The target is a bacterial metal-binding protein.

Target sequence: MIHHKHLTDIELKKLLKNKQIQYAGWLKGKIFGHLKCPSGKKNMSRKTRVFFKSIEEAESLGFRPCAKCMKEAYKTWKTIRNEQK

Starting binder sequence: SLRRAFRYYMRLFLRLFEEKVNSPNFDFEDLVAELVKIMDDQGEERLSDAQGDYMIHALLDIVPENENKSPEEIFEIIMEQMEEKMKKKFPNQ

Structure prediction before any mutation:
Amino acid sequence: MIHHKHLTDIELKKLLKNKQIQYAGWLKGKIFGHLKCPSGKKNMSRKTRVFFKSIEEAESLGFRPCAKCMKEAYKTWKTIRNEQK
Amino acid sequence: SLRRAFRYYMRLFLRLFEEKVNSPNFDFEDLVAELVKIMDDQGEERLSDAQGDYMIHALLDIVPENENKSPEEIFEIIMEQMEEKMKKKFPNQ
């Protein structure tokens, strides 16, 4: 997990180009989504945005998929969560 | 209805705001994060999960745009703008 606030713009561009980050997350709410999701672009500042390489990384750190932009991943997450209750 | 569900959650957000606004560590993101937990625990009883996450994202958009204002001013802006944002996104509900 990489915190946006620790990156320069040059460093962020390199990570995106090299596909070392593919998802963005909201640290306090523990929700993640696709980098290109319009909701993900608008609703997080550099202070609260984090990045992940994979869905597996994000979920292992307690993040859930966004129900709006990652519907299939969210359905899978919700099914597993409901079975564990 | 969407309108009734929206009012329910905005009233809940108001109660969270009133409870915490005078605390020394007050932060709107903490309120929104708490609202996420409540919505996730209630499931789709009032809103679809996509509608709920849209509402959360809309709340988070307003706070950084107004960070130079008092908490009370930001809350008034939230109440005014959220109704319009929800109507615009879900016009038939």

All structures and changes in binding described here are computational predictions, and none has been checked by experiment.

The first variant carries phenylalanine in place of the binder's His57 and glutamate in place of Asp61, and the modelled interface improves. Both positions are in helix 3. His57 rests against target Ser39 and Cys66, whereas Phe57 keeps Ser39 and trades Cys66 for Trp26 and Ile31. Glu61 only grazes target Asn43, against which the aspartate sat. A nonpolar ring meeting two hydrophobic side chains is the likelier source of the gain, although the replacements are not tested separately. This variant becomes the baseline.

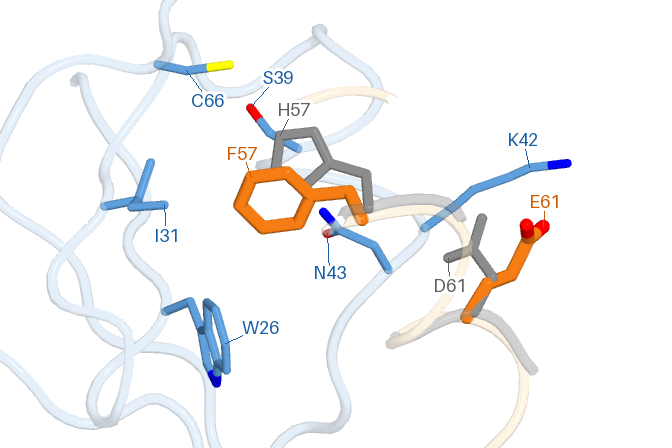
Phenylalanine in place of His57 and glutamate in place of Asp61 near target Trp26, Ile31, Ser39, Asn43 and Cys66, with old side chains gray, new ones orange and target residues blue. In every panel, a dashed line is a polar contact in that particular model; the discussion ignores those that don't recur across predictions.

With aspartate in place of Glu29 and histidine in place of Phe57, the binder is predicted to bind worse. In helix 2, Asp29 keeps the hydrogen bond to target Trp26 and forms another to Thr48. His57 touches only Ser39, giving up the target's Trp26 and Ile31. That loss fits a preference for a hydrophobic ring at position 57, though the shorter acid at 29 may contribute. The baseline stays as it is.

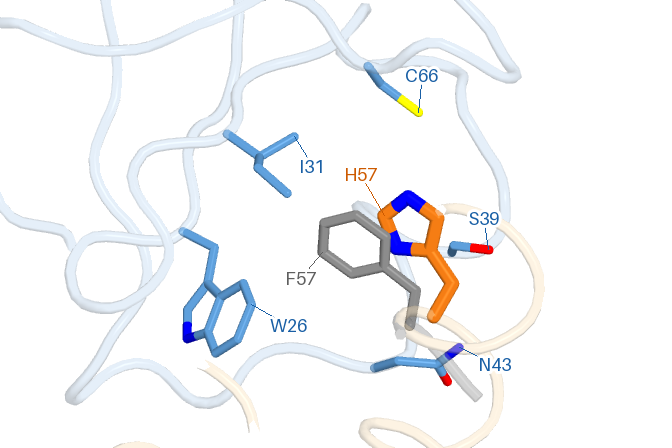
Histidine in place of Phe57, with target Trp26, Ile31, Ser39, Asn43 and Cys66.

Isoleucine in place of Val32, together with glutamate in place of Lys89, is predicted to be advantageous. Ile32 in helix 2 lies against target Trp26 as the valine did, with one more carbon to offer. In helix 4, Lys89 held a positive charge near the target's Lys68, and Glu89 forms a salt bridge with it instead. Turning repulsion into attraction plausibly explains much of the gain, but the isoleucine may share the credit. Although the salt bridge from binder Asp41 to target Arg81 is lost, both replacements enter the baseline.

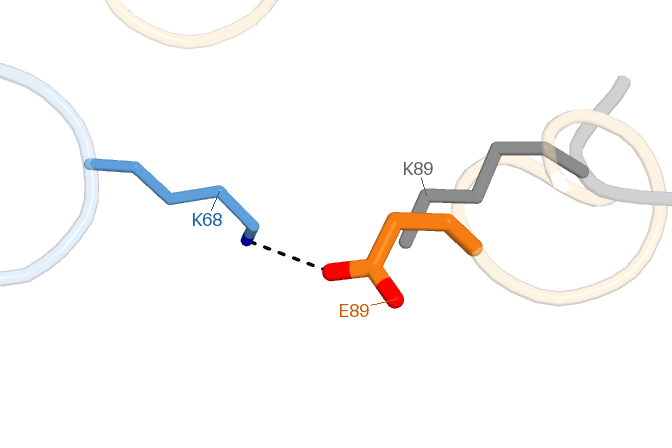
Glutamate in place of Lys89, with target Lys68.

The modelled interface deteriorates with alanine in place of Glu29 and aspartate in place of Glu61. Glu29 hydrogen-bonds to target Trp26 and Thr48, which a methyl group cannot do, and Ala29 is left touching Lys28. Asp61 regains fuller contact with target Asn43. The missing hydrogen bonds are the more evident cost, and neither replacement is kept.

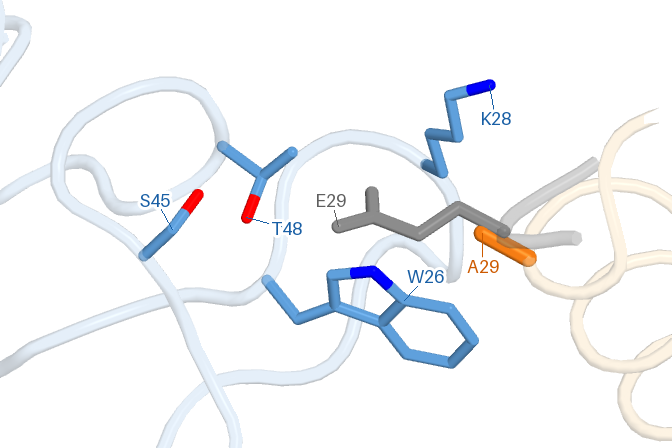
Alanine in place of Glu29, with target Trp26, Lys28, Ser45 and Thr48.

A variant with histidine in place of Val36 and tryptophan in place of Glu89 is predicted to bind far worse. The binder can no longer be placed reliably on the target, so only the old contacts offer an explanation. Val36 in helix 2 fits against target Trp26 and Ile31, where a larger, more polar ring may be hard to accommodate. Tryptophan at 89 cannot form the salt bridge with target Lys68. Either change could be responsible, and both are dropped.

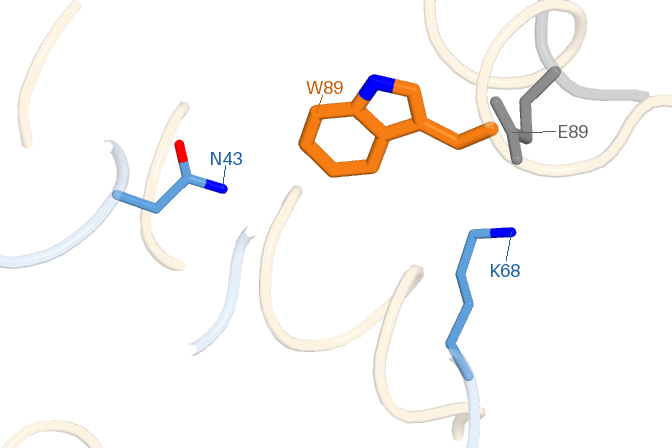
Tryptophan in place of Glu89, laid onto the baseline's pose, with target Asn43 and Lys68.

Asparagine in place of Pro64 improves the modelled interface. The proline, in helix 3, has no lasting contact with the target, while Asn64 hydrogen-bonds to the backbone of target Asn43. A short amide suits the exposed backbone of a loop, and removing a proline may also ease the binder's helix. This lone replacement is carried into the baseline.

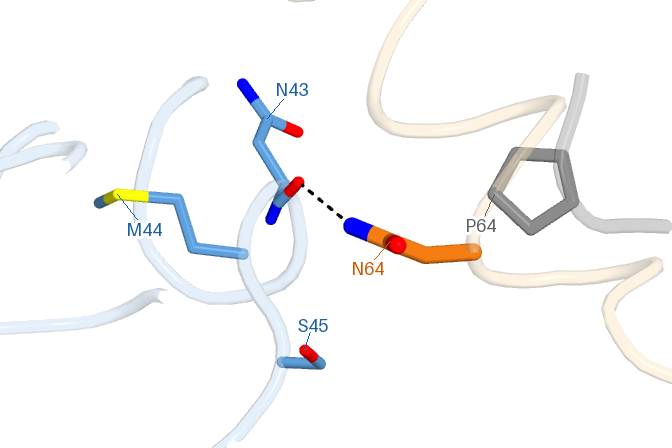
Asparagine in place of Pro64, with target Asn43, Met44 and Ser45.

Tyrosine in place of Leu60 is predicted to be damaging. Leu60 in helix 3 leans on target Trp26. Tyr60 leaves that ring for the target's Met44 and Thr48, and hydrogen-bonds to Ser45, including its backbone. These new loop contacts apparently do not repay the loss of an aliphatic side chain against Trp26, so the baseline retains leucine.

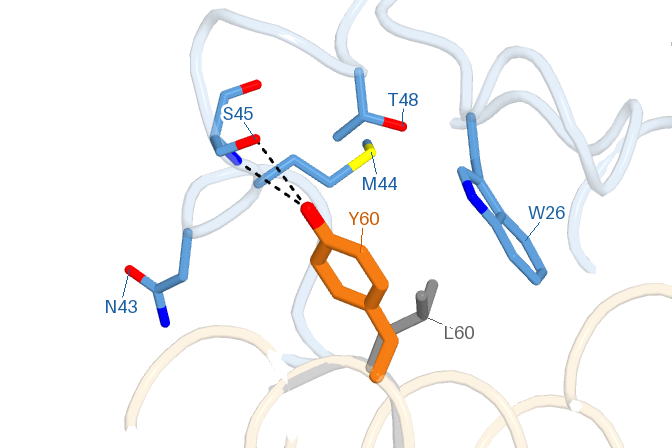
Tyrosine in place of Leu60, with target Trp26, Asn43, Met44, Ser45 and Thr48.

With alanine in place of Val21, predicted binding is essentially unchanged. The position lies in a binder loop, and neither side chain makes steady contact with the target, which fits the neutral result. The replacement is not adopted.

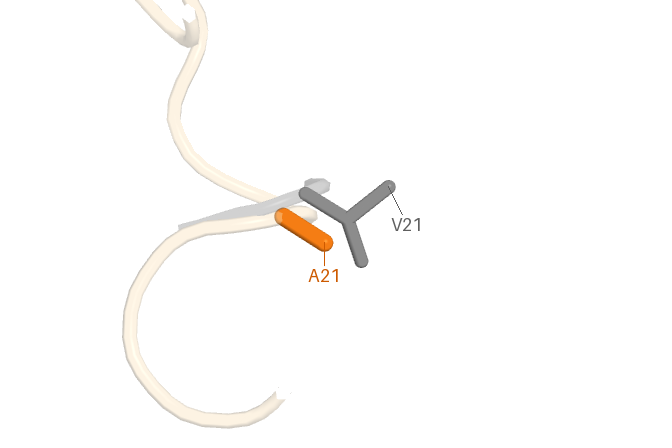
Alanine in place of Val21, with no target residue near enough to be drawn.

Combining lysine in place of Glu44 with alanine in place of Ile56 makes the modelled interface deteriorate sharply. No dependable binding arrangement emerges. In the baseline, Ile56 of helix 3 sits against target Trp26, and alanine would remove most of that hydrophobic surface. Glu44, in a loop, only brushes target Lys78, but a lysine there could repel it. The two effects cannot be separated, and the baseline stands.

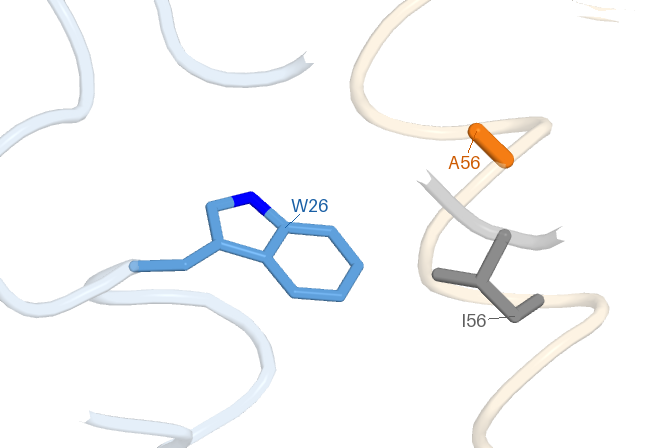
Alanine in place of Ile56, with target Trp26.

Proline in place of Arg46 is predicted to be tolerated, without a clear gain. Neither residue engages the target consistently from this binder loop. Nearby, binder Asp40 adds contacts with target Arg64 and Arg81, and Asp41 recovers its salt bridge to Arg81, yet these bring no evident benefit. Arginine stays in the baseline.

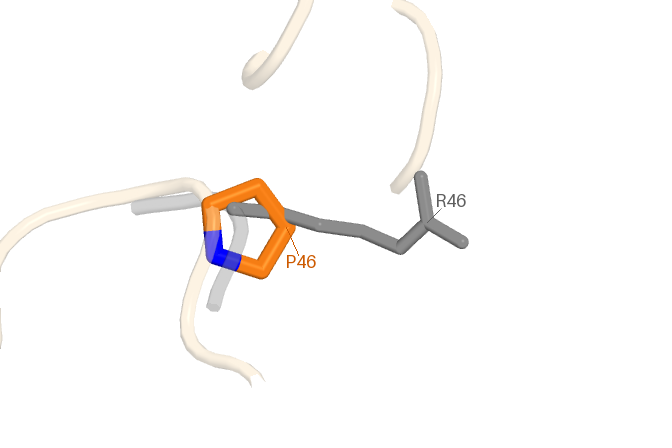
Proline in place of Arg46, with no target residue within drawing range.

The binder is predicted to bind about as well with tryptophan in place of Phe57. In the current baseline, Phe57 touches target Trp26, Ile31 and Asn43; Trp57 keeps all three and adds Cys66. Elsewhere, binder Leu60 gains contact with target Asn43, while binder Phe90 loses target Lys68. The site seems to accept either large aromatic ring, with no reward for the extra bulk, and phenylalanine is retained.

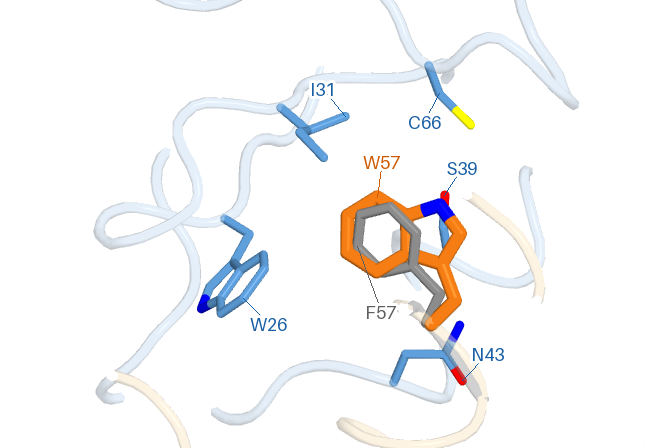
Tryptophan in place of Phe57, with target Trp26, Ile31, Ser39, Asn43 and Cys66.

Arginine in place of Leu60 and glutamine in place of Asn64 are together predicted to be damaging. Arg60 still reaches target Trp26 and adds Met44, but brings a positive charge to a lysine-rich target. The longer Gln64 lies against Met44 and lacks the hydrogen bond to the backbone of target Asn43. Binder Phe57 also loses touch with Trp26. Any of these could contribute, and the pair is set aside.

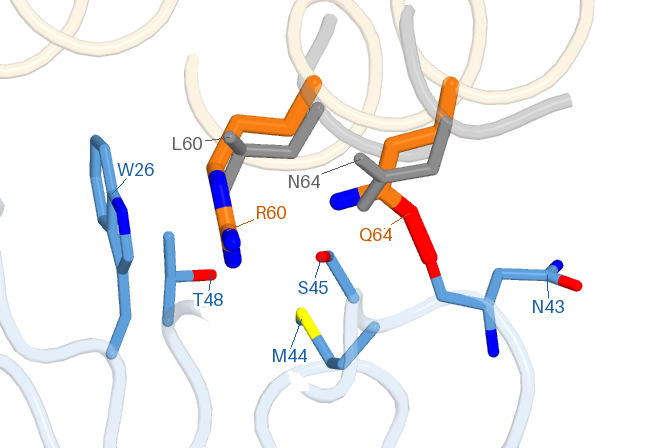
Arginine in place of Leu60 and glutamine in place of Asn64, with target Trp26, Asn43, Met44, Ser45 and Thr48.

Lysine in place of Tyr54 is predicted to make binding much worse. Tyr54 in helix 3 lies against target Lys68, where an aromatic ring can cover the hydrocarbon stem and interact favorably with the charge. The variant's position on the target is too uncertain to read contacts from, but it probably trades that fit for repulsion between two lysines. The baseline keeps its tyrosine.

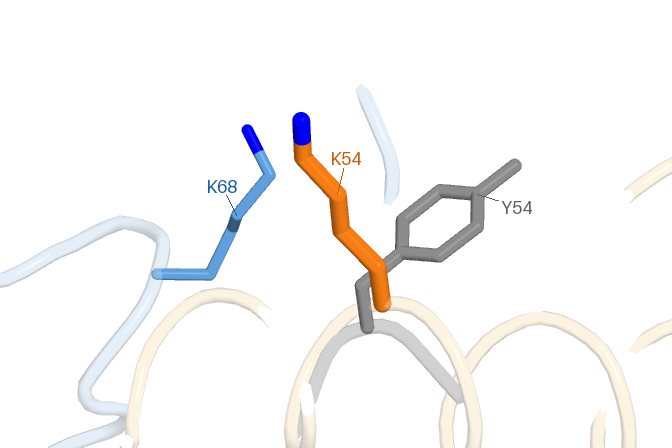
Lysine in place of Tyr54, laid onto the baseline's pose, with target Lys68.

Given glutamate in place of Asp49 and phenylalanine in place of Ala50, both in helix 3, the modelled interface deteriorates. Glu49 still touches target Tyr74, but loses the aspartate's hydrogen bond to it and the salt bridge to Lys78. Phe50 meets target Lys68 as the alanine did, while binder Glu89 and Phe90 both lose that lysine. The longer acid may misplace its charge, and the ring may crowd its neighbors away from Lys68. Neither is carried forward.

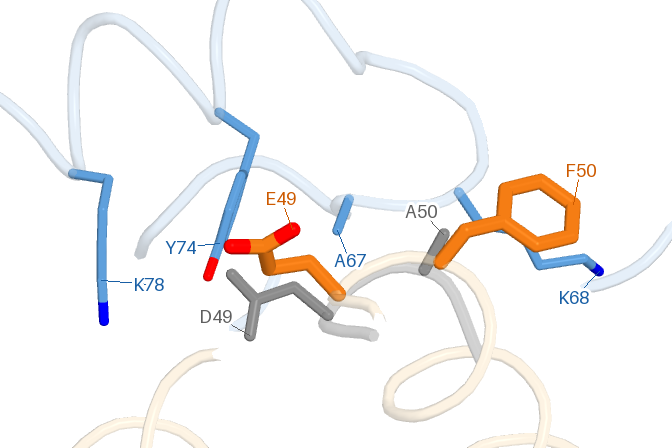
Glutamate in place of Asp49 and phenylalanine in place of Ala50, with target Ala67, Lys68, Tyr74 and Lys78.

A variant bearing tyrosine in place of Asp27 and serine in place of Glu61 is predicted to bind worse. The loop residue Asp27 forms a salt bridge with target Lys28, which Tyr27 can only lie against. Ser61 stays in contact with target Asn43 and adds a hydrogen bond. The lost charge pair is a plausible cause, though binder Asp53 also loses contact with target Cys66. The baseline is unchanged.

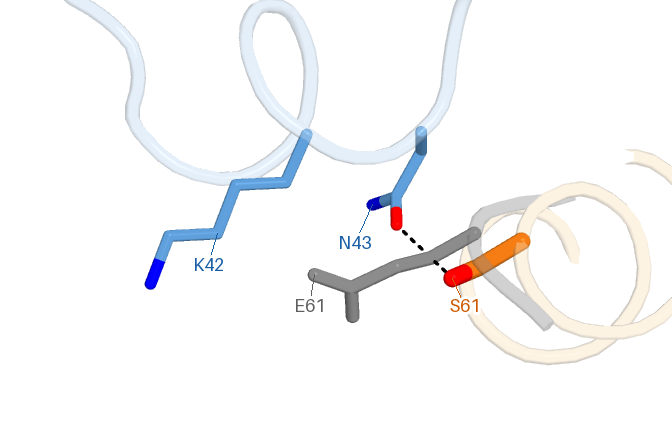
Serine in place of Glu61, with target Lys42 and Asn43.

Glutamate in place of both Asp30 and Ile56 is predicted to be severely damaging. The complex has no trustworthy arrangement to inspect. Asp30 in helix 2 pairs with target Lys28, and glutamate at least preserves the charge. Glu56 would put a carboxylate where isoleucine covers target Trp26, which makes it the stronger suspect, although it is not isolated. Both are discarded.

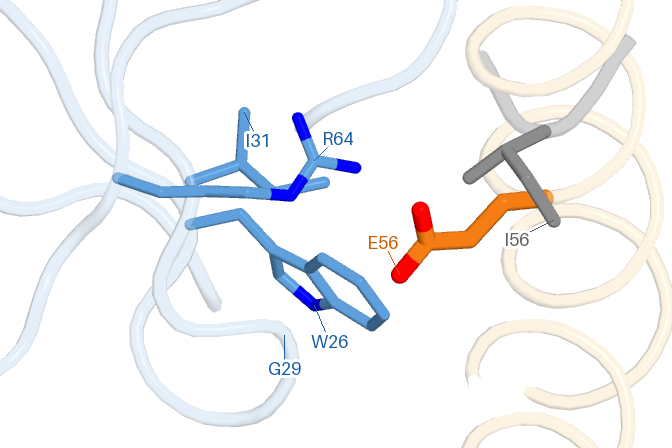
Glutamate in place of Ile56, with target Trp26, Gly29, Ile31 and Arg64.

The best design overall is the baseline carrying Ile32, Phe57, Glu61, Asn64 and Glu89. It is predicted to bind far better than the starting binder, and its interface is modelled with confidence.

Final binder sequence: SLRRAFRYYMRLFLRLFEEKVNSPNFDFEDLIAELVKIMDDQGEERLSDAQGDYMIFALLEIVNENENKSPEEIFEIIMEQMEEKMKKEFPNQ

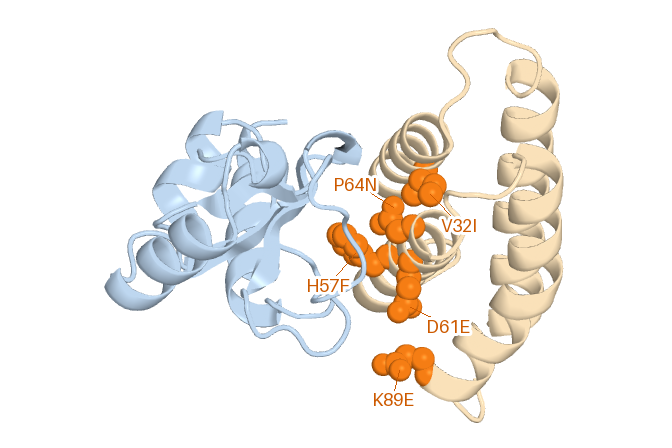
The whole final complex, with the target pale blue, the binder pale orange and the side chains that differ from the start as orange spheres.

The predictions favor a binder that surrounds target Trp26 and Ile31 with nonpolar side chains: Ile32, Ala33 and Val36 from helix 2, and Ile56, Phe57 and Leu60 from helix 3. Position 57 accepts phenylalanine or tryptophan, while 60 does better with leucine than tyrosine. Variants that put histidine at 36, or alanine or glutamate at 56, fare very badly, though each also carries a second replacement.

Around this patch, the predictions favor acids facing the target's positive charges: binder Asp27 and Asp30 at Lys28, Asp40 and Asp53 at Arg64, Asp49 at Lys78, and Glu89 at Lys68. Lys68 also appears to suit the binder's aromatic Tyr54 and small Ala50 beside it. Hydrogen bonds complete the interface, from binder Glu29 to target Trp26, Asp49 to Tyr74, and Asn64 to the backbone of Asn43. The models argue against placing a positive charge near target Lys68, lengthening the side chains at binder positions 49 and 64 (each tried only in a pair), or giving up contact with Trp26 to gain contacts elsewhere.